# Fitting a nanobody to a DUF1491 protein

How can one binder satisfy charged side chains, exposed backbone and greasy patches, all within a few ångströms? Polar groups give up water only at a cost, so they need well-aimed partners, while nonpolar groups need a matching shape. That was the problem posed by this site on a DUF1491 domain-containing protein from a Rhodospirillaceae bacterium.

The target sequence: MLVVAVLKIKMPDARMPTDIWIQAHVARLSSKGVPVVVLKRGDKNSGIIIVKINRIETGVDIFMQERDLSGNFIWQPALDGRRVEEPEAASFIERQAKYDPDIWIVEIEDREDHSLLEILEM

The starting nanobody: QVQLVESGGGLVQAGGSLRLSCAASGITFSINQMGWYRQAPGKERELVAGISIPYGSTYYADSVKGRFTISRDNAKNTVYLQMNSLKPEDTAVYYCAASDLRRNGELYWGQGTQVTVSS

Structure prediction before any mutation:
């Protein structure tokens, strides 16, 4: 039985529209030379976000917004927290988009193995 | 409307086991996590265990790790809490809770089921 650690990062403004949050982070990361692309647009106001971190040579980390049992938005590692190869990441993302068509998918490239929190705070 | 109904509570000796069930109705895709809180008399309600409904990821309070297991059956819209090696301090009312991606800060709650562990 695998027990997966949950990465809990509280969102600072739960009422901010999703598209605005994404625009701000995409602009900030791009201004710092971090490759970032929106792979799928979702619902402007309340779509949840999947972040794909492409480590390039070591695989892909995937994080999903969830709403925990304290009522907070958090980032949860997908796929039992494993770093996976591109085909497995693509298959997972495809399944999530079929389950919830309103999701957003953002890809960030990072060769330096920064945590998601470090990336989002850059 | 989302409704949560707990069952499986009761009286058990220390060291024994119980399995709680939470049957959900009115579930939509926006229901995100389900899990269990407990509240002993005179104490604050505390989170015991949770599970992500679409993804299956689980988490536990430190006090129950290794003894309690949460699981789901999405076909039945039901979440289970297997409680092993029960201790008198596990005595509480156990509440099923559910989060909703679209509902800011609020949880759905069941009515609760009593668990009593005798020494």
């Amino acid at each position: 039985m695998l027990v997966v650690a949950v990465l809990k990062i509280k969102m600072p403004d739960a009422r901010m529209p999703t598209d605005i949050w994404i625009q701000a982070h995409v602009a900030r990361l791009s201004s710092k030379g971090v490759p970032v692309v929106v792979l799928k647009r979702g619902d402007k106001n309340s779509g949840i976000i999947i972040v794909k971190i492409n480590r390039i040579e070591t695989g892909v980390d995937i994080f999903m917004q969830e709403r925990d049992l304290s009522g907070n938005f958090i980032w949860q590692p997908a796929l039992d927290g494993r770093r996976v190869e591109e085909p497995e990441a693509a298959s997972f993302i495809e399944r999530q988009a079929k389950y919830d068509p309103d999701i957003w998918i953002v890809e960030i490239e990072d060769r330096e193995d920064h945590s998601l929190l470090e990336i989002l705070e850059m | 409307q989302v409704q949560l109904v707990e069952s499986g509570g009761g009286l058990v000796q220390a060291g024994g086991s119980l399995r709680l069930s939470c049957a959900a109705s009115g579930i939509t895709f926006s229901i995100n996590q389900m899990g269990w809180y407990r509240q002993a008399p005179g104490k604050e309600r505390e989170l015991v265990a949770g599970i992500s409904i679409p993804y299956g990821s689980t988490y536990y309070a430190d006090s129950v790790k290794g003894r309690f297991t949460i699981s789901r059956d999405n076909a039945k819209n039901t979440v289970y809490l297997q409680m092993n090696s029960l201790k008198p301090e596990d005595t509480a009312v156990y509440y099923c809770a559910a989060s909703d991606l679209r509902r800011n800060g609020e949880l759905y709650w069941g009515q609760g089921t009593q668990v009593t562990v005798s020494s």

All structures and outcomes here were computed, and none was tested at the bench. Numbering runs sequentially along each chain, with no antibody scheme. Edited residues belong to the binder, and the residues they touch belong to the target.

The starting design gathered its three binding loops, the CDRs, around the target's stretch from M64 to L69. It served as the current lead until a variant displaced it.

## 1. Positions 29 and 100

We begin with F to I at position 29 and D to L at position 100. The phenylalanine had rested against the target's Y99 and D100, and the aspartate's backbone had hydrogen-bonded to R67.

Predicted affinity decreased sharply, and the model could not place the variant with confidence. Losing a broad aromatic face may have hurt, as may making a charged loop residue greasy.

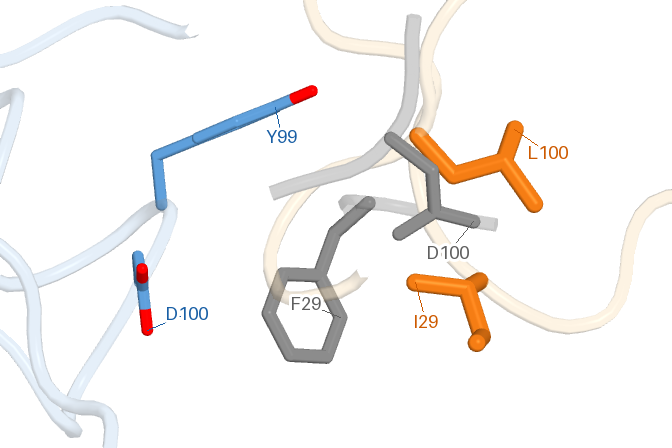
F29I and D100L laid onto the earlier pose near the target's Y99 and D100, with old side chains gray, new ones orange and target residues blue. In every panel, a dashed line is a polar contact in that particular model; some don't hold up in repeat predictions, and the text doesn't count them.

## 2. Positions 54 and 55

In CDR2, the edits were P to R at position 54 and Y to F at position 55. Proline had touched Y99, and tyrosine had lain against M64, E66 and Q96.

Computed binding went up, and this variant became the current lead. Arginine kept Y99, reached M64 and hydrogen-bonded to Q96. Phenylalanine left Q96 and added Q76, A78 and F92. Shedding the hydroxyl plausibly suited that largely nonpolar patch, though either edit could have supplied the gain.

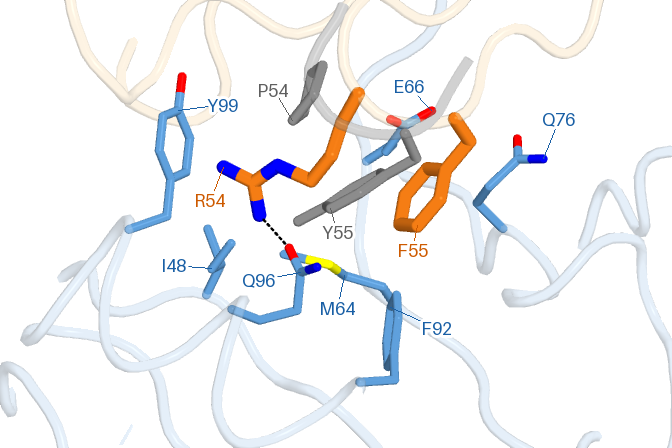
P54R and Y55F beside the target's M64, E66, Q76, F92, Q96 and Y99.

## 3. Positions 33 and 58

Next came Q to H at position 33 and T to A at position 58. Glutamine had hydrogen-bonded to E66 and touched D68 and L69, while threonine had no lasting partner.

Predicted affinity was essentially unchanged, so the lead stayed. Histidine preserved the hydrogen bond and spread along E66 through L69, and alanine remained clear of the target. One hydrogen-bond donor had apparently stood in for another.

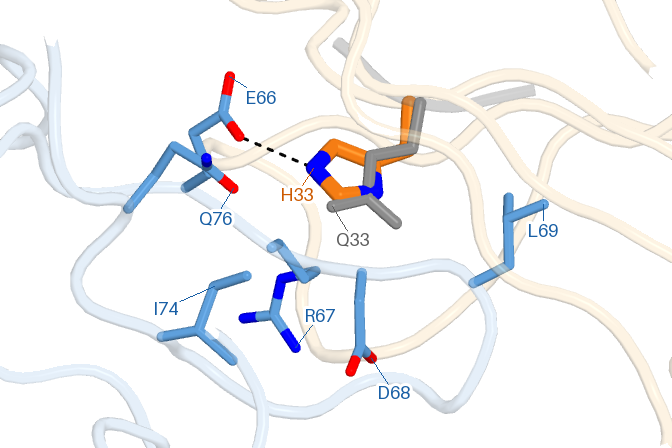
Q33H alongside the target's E66, R67, D68 and L69.

## 4. Positions 35, 98 and 104

This variant combined G to F at position 35, A to T at position 98 and N to R at position 104. Glycine and alanine had only grazed L69, and asparagine had brushed R15 and R67.

By the model, it was far less likely to bind, and no reliable pose emerged. Larger residues may have crowded the space for L69, or the new positive charge may have repelled the target's arginines.

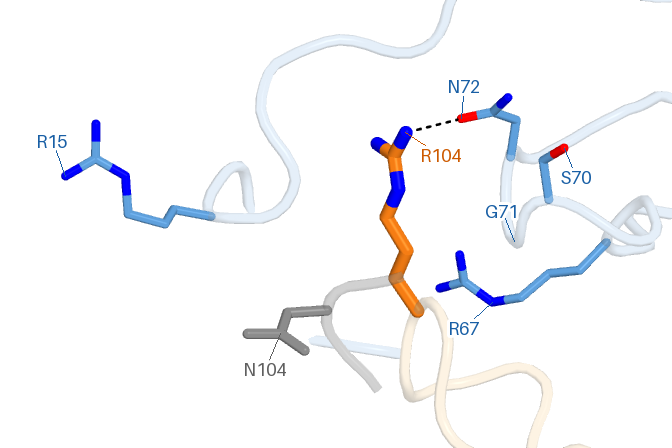
N104R near the target's R15 and R67.

## 5. Positions 32, 55 and 103

Here we had N to R at position 32, F to L at position 55 and R to Y at position 103. Asparagine had touched E66 and hydrogen-bonded to the R67 backbone. Phenylalanine had covered the patch around M64 and F92, and arginine's backbone had bonded to R67.

The combination was predicted to boost binding, and all three edits were carried forward. The new arginine made only glancing contacts, leucine held M64, Q76, A78 and F92, and tyrosine settled against R15. Leucine may have fitted better than a rigid ring, and removing a positive charge near the target's arginines may also have helped.

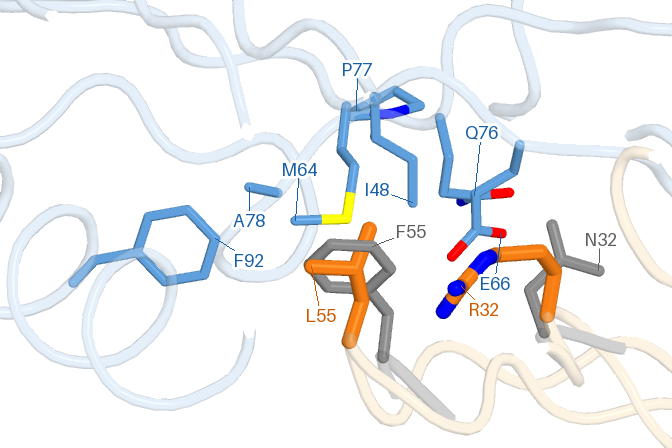
N32R and F55L among the target's I48, M64, E66, Q76, A78 and F92.

## 6. Positions 33 and 55

Now take Q to H at position 33 with L to F at position 55. Glutamine had been bonded to E66, and leucine had sat against M64, Q76, A78 and F92.

Computed binding went down steeply. Histidine still bonded to E66, but the pose moved, phenylalanine retained only Q76, and CDR3 lost several contacts with R67. Since histidine had been tolerated earlier, the phenylalanine was the likelier cause.

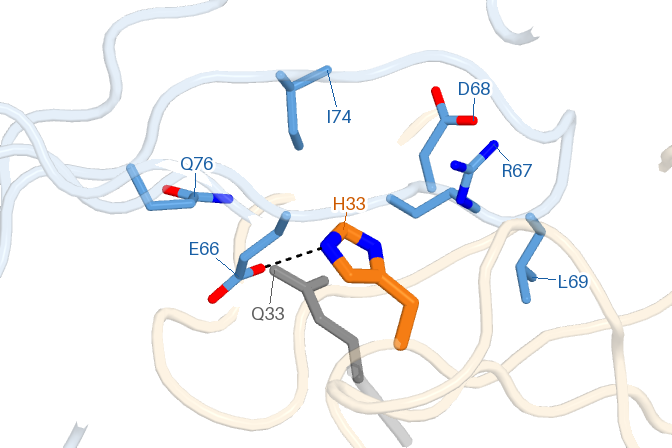
Q33H with the target's E66, R67, D68 and L69.

## 7. Positions 55 and 101

This time, L to F at position 55 came with L to V at position 101. The first leucine had occupied the M64 patch, and the second had touched I48, E66, R67 and F73.

The pair was expected to reduce affinity greatly. In a shifted pose, phenylalanine missed F92, and valine touched only the target's D100. Both nonpolar contacts seemed disturbed, but the blame could not be divided.

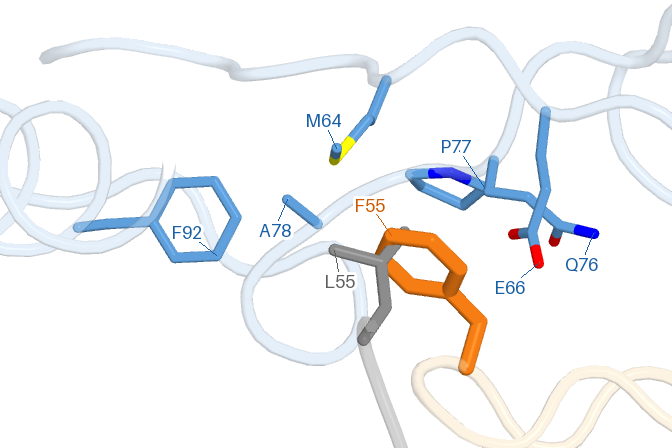
L55F near the target's M64, E66, Q76, A78 and F92.

## 8. Positions 57 and 99

Two serines changed: S to V at position 57 and S to N at position 99. The former had skimmed Q76 and P77, and the latter had nestled against R67, hydrogen-bonding to its backbone.

Predicted affinity decreased drastically, with no trustworthy pose to inspect. A short serine can bond to backbone at close quarters, where asparagine may not have fitted, although the valine could also have been responsible.

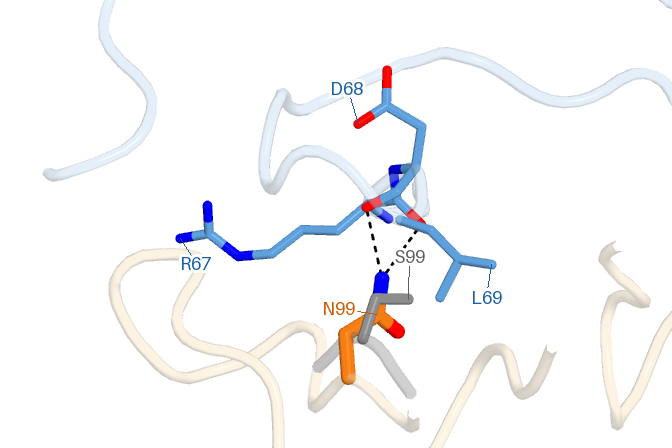
S99N beside the target's R67, D68 and L69.

## 9. Positions 52, 59 and 105

The edits were S to F at position 52, Y to I at position 59 and G to E at position 105. Serine had hydrogen-bonded to E66, tyrosine had touched L2, and glycine had lain just within reach of R67 and G71.

By the model, this variant was less likely to bind. The pose shifted, with phenylalanine against E66, D68, I74 and Q76, isoleucine grazing K8, and glutamate forming a salt bridge with R15. E66 gained a salt bridge from the binder's R32 but lost hydrogen bonds from positions 33 and 52, perhaps a poor exchange.

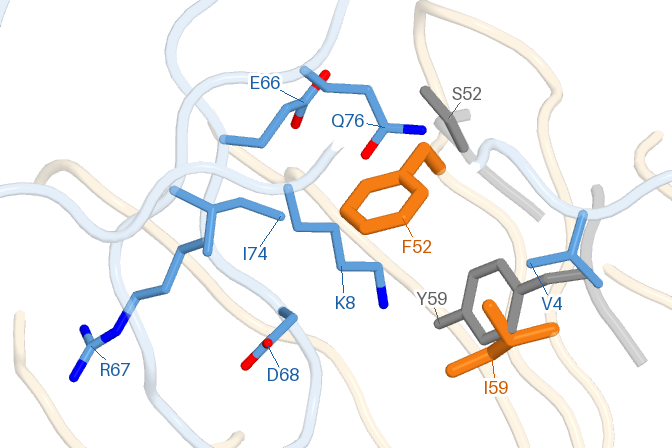
S52F and Y59I with the target's K8, E66, D68, I74 and Q76.

## 10. Positions 32 and 35

In CDR1, we had R to T at position 32 and G to V at position 35. Arginine had lightly touched I48, E66 and R67, and glycine had barely reached L69.

These edits were predicted to diminish binding severely, and the model found no convincing pose. Both variants that enlarged position 35 ended this way, suggesting little room there, though neither tested it alone.

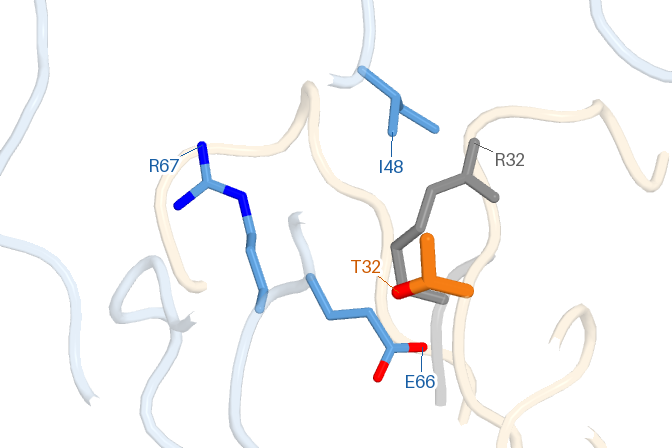
R32T near the target's I48, E66 and R67.

## 11. Positions 33 and 54

Consider Q to H at position 33 with R to W at position 54. Glutamine had bonded to E66. Arginine had touched M64 and Y99, hydrogen-bonded to Q96 and formed a salt bridge with the target's D100.

Predicted affinity increased, making this the current lead. Histidine kept the E66 bond and lay along E66 through L69, while tryptophan touched only Y99. As the pose adjusted, the binder's F29 gained I48 and M64, and its R32 closed on E66. Better nonpolar packing may have outweighed the lost polar links.

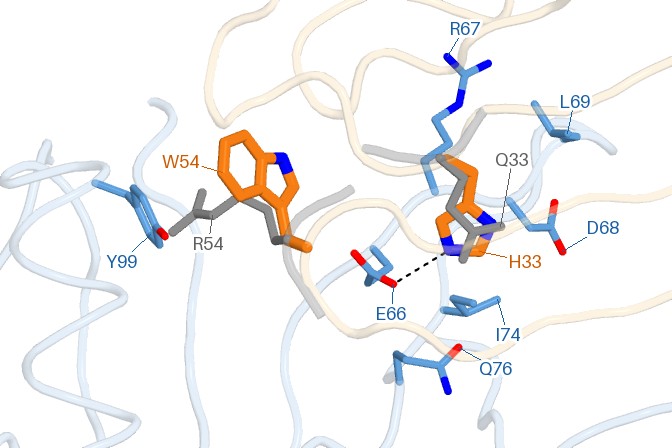
Q33H and R54W with the target's E66 through L69 and Y99.

## 12. Positions 54 and 101

This variant paired W to R at position 54 with L to V at position 101. Tryptophan had leaned on Y99, and leucine on I48, Q65, E66 and F73.

Computed binding went down a long way. Arginine recovered M64 and its Q96 hydrogen bond, and valine kept just I48 and F73. The binder's F29 lost I48, M64 and the target's D100, hinting that tryptophan had helped seat the neighbouring loop.

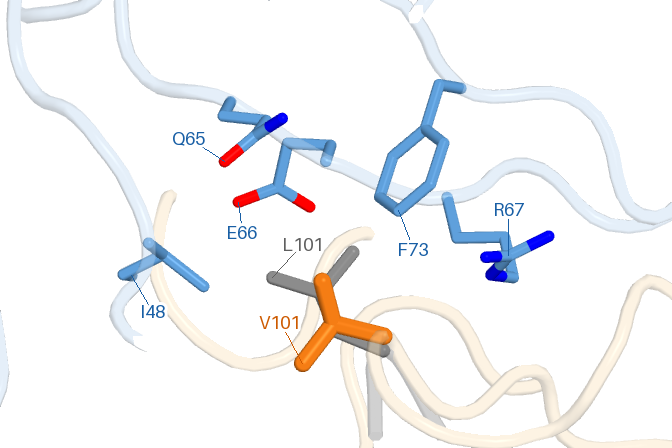
L101V among the target's I48, Q65, E66, R67 and F73.

## 13. Positions 32 and 55

Next were R to N at position 32 and L to F at position 55. Arginine had by now formed a salt bridge with E66, and leucine had touched M64, E66, Q76 and F92.

The model rated this variant much less likely to bind. Asparagine regained its bond to the R67 backbone, but the salt bridge was gone. Phenylalanine traded F92 for A78, and the binder's F29 lost I48 and M64. Charge pairing and packing probably both suffered.

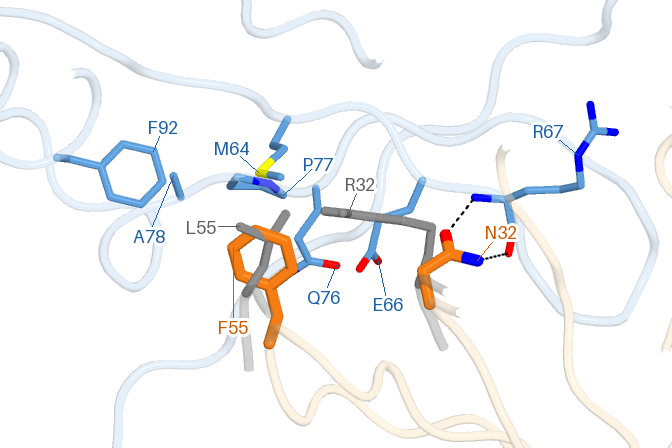
R32N and L55F near the target's M64, E66, R67, A78 and F92.

## 14. Positions 59 and 105

Here the edits were Y to W at position 59 and G to R at position 105. Tyrosine had hydrogen-bonded to the L69 backbone, and glycine's backbone to R67.

A large drop in computed binding followed, and the pose became uncertain. Tryptophan lacked the tyrosine's hydroxyl, and arginine brought bulk and like charge toward R67. Either could have done the damage.

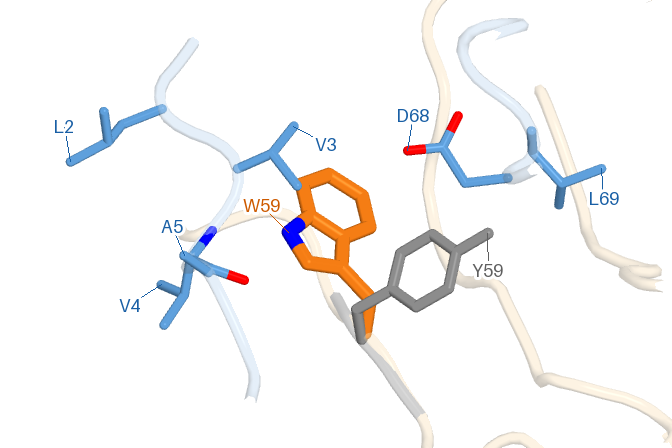
Y59W laid onto the earlier pose near the target's L2, D68 and L69.

## 15. Positions 54, 55 and 103

Three earlier residues returned: W to R at position 54, L to F at position 55 and Y to R at position 103. Tryptophan had touched Y99, leucine the M64 and F92 patch, and tyrosine's backbone R67.

The trio was expected to reduce affinity substantially. Position 103 kept its backbone bond, but the pose moved, position 54 left Y99, position 55 left F92, and the binder's F29 again lost I48 and M64. Weaker packing on the target's aromatic residues was a plausible explanation.

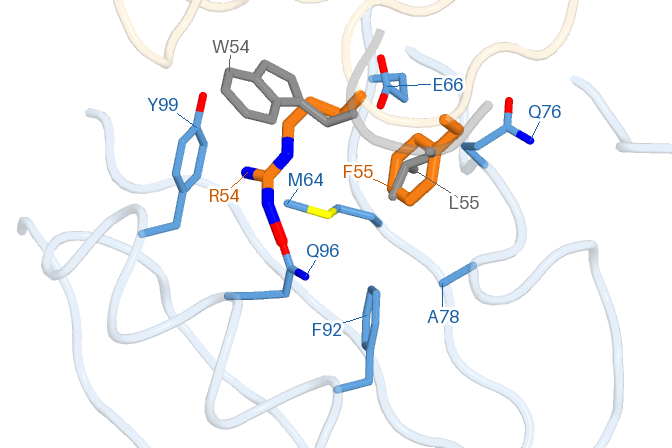
W54R and L55F with the target's M64, F92, Q96 and Y99.

## 16. Positions 55, 101 and 103

This variant carried L to F at position 55, L to V at position 101 and Y to R at position 103. The leucines had covered the F92 and F73 patches respectively, and tyrosine's backbone had bonded to R67.

Predicted affinity decreased. Phenylalanine kept all of leucine's partners and added A78, valine lost F73, and arginine preserved the backbone bond. The binder's R102 lost its bond to the S46 backbone. These modest changes did not clearly explain the decline.

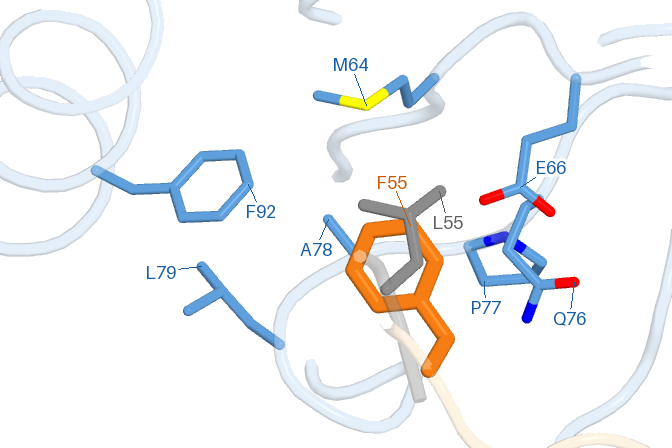
L55F against the target's M64, E66, Q76, A78 and F92.

## 17. Positions 101 and 103

Now take just L to V at position 101 and Y to R at position 103. Leucine had touched I48, Q65, E66 and F73, and tyrosine's backbone had bonded to R67.

Computed binding held about level, and the lead remained. Valine exchanged F73 for R67 and gained a backbone bond to R15, while arginine kept the bond to R67. The previous variant differed only by phenylalanine at position 55, which isolated that residue as a cost. Shape there presumably mattered more than extra contact.

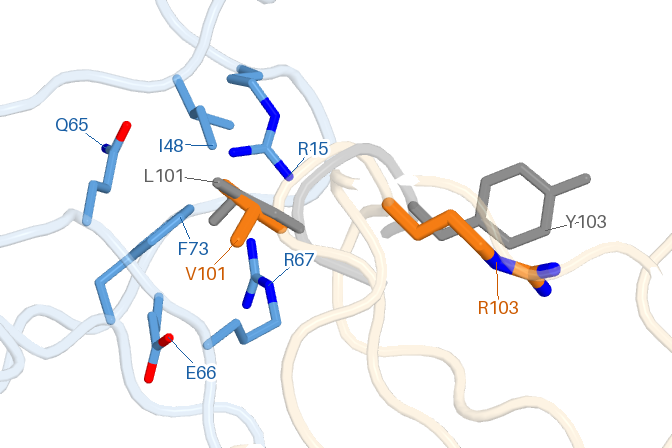
L101V and Y103R near the target's R15, I48, E66, R67 and F73.

## 18. Positions 32, 102 and 104

The edits were R to W at position 32, R to L at position 102 and N to W at position 104. The first arginine had paired with E66. The second had bonded to the S46 backbone and paired with the target's D100, while asparagine had brushed R67.

They were predicted to diminish binding greatly, and no dependable pose remained. Removing both salt bridges while adding bulky rings probably suited this acidic surface poorly.

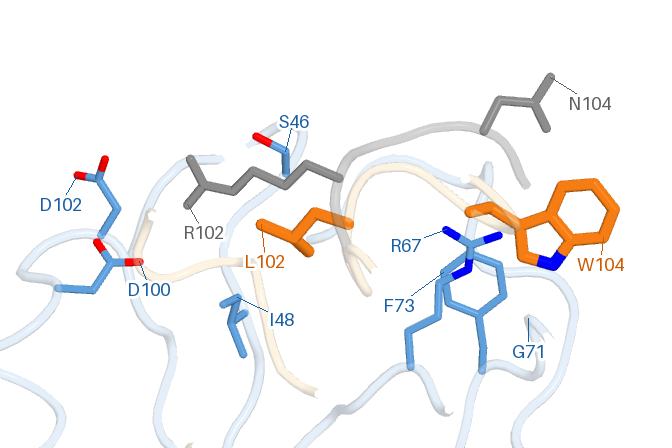
R102L and N104W laid onto the earlier pose near the target's S46, R67, D100 and D102.

## What this target wants from a binder

The best design overall was variant 11, which by the model was far more likely to bind than the start. It carried R32, H33, W54, L55 and Y103 in place of the original residues.

Its sequence: QVQLVESGGGLVQAGGSLRLSCAASGITFSIRHMGWYRQAPGKERELVAGISIWLGSTYYADSVKGRFTISRDNAKNTVYLQMNSLKPEDTAVYYCAASDLRYNGELYWGQGTQVTVSS

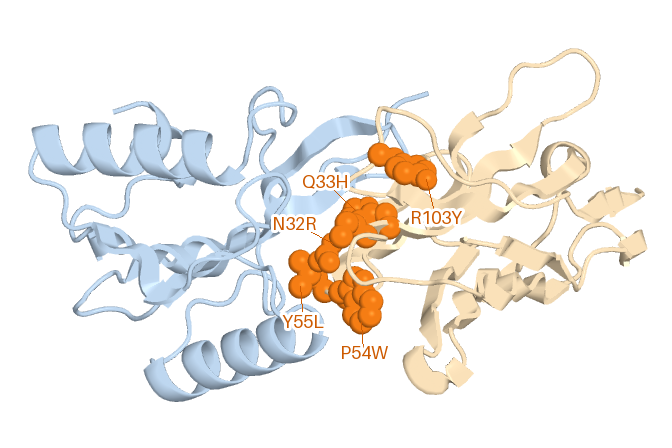
The final complex, with the target pale blue, the binder pale orange and side chains that differ from the start as orange spheres.

The predictions favored polar partners for the target's E66: arginine at binder position 32, histidine or glutamine at 33, and serine at 52. The binder's R102 met the acidic loop nearby. Its small S99 and its CDR3 backbone held the target's R67, while its Y37 and Y59 bonded to the backbone of L69.

Around that polar centre, they favored well-fitted nonpolar residues: phenylalanine at 29 against I48, M64 and Y99, tryptophan at 54 against Y99, and leucine at 55 against M64 and F92. Position 101 took leucine, or valine when accompanied by arginine at 103.

The clearest thing to avoid was phenylalanine in place of leucine at 55. The predictions also argued against enlarging positions 35, 52, 99, 104 and 105, or removing the arginines at 32 and 102, though those edits always came in groups and their individual costs remained uncertain.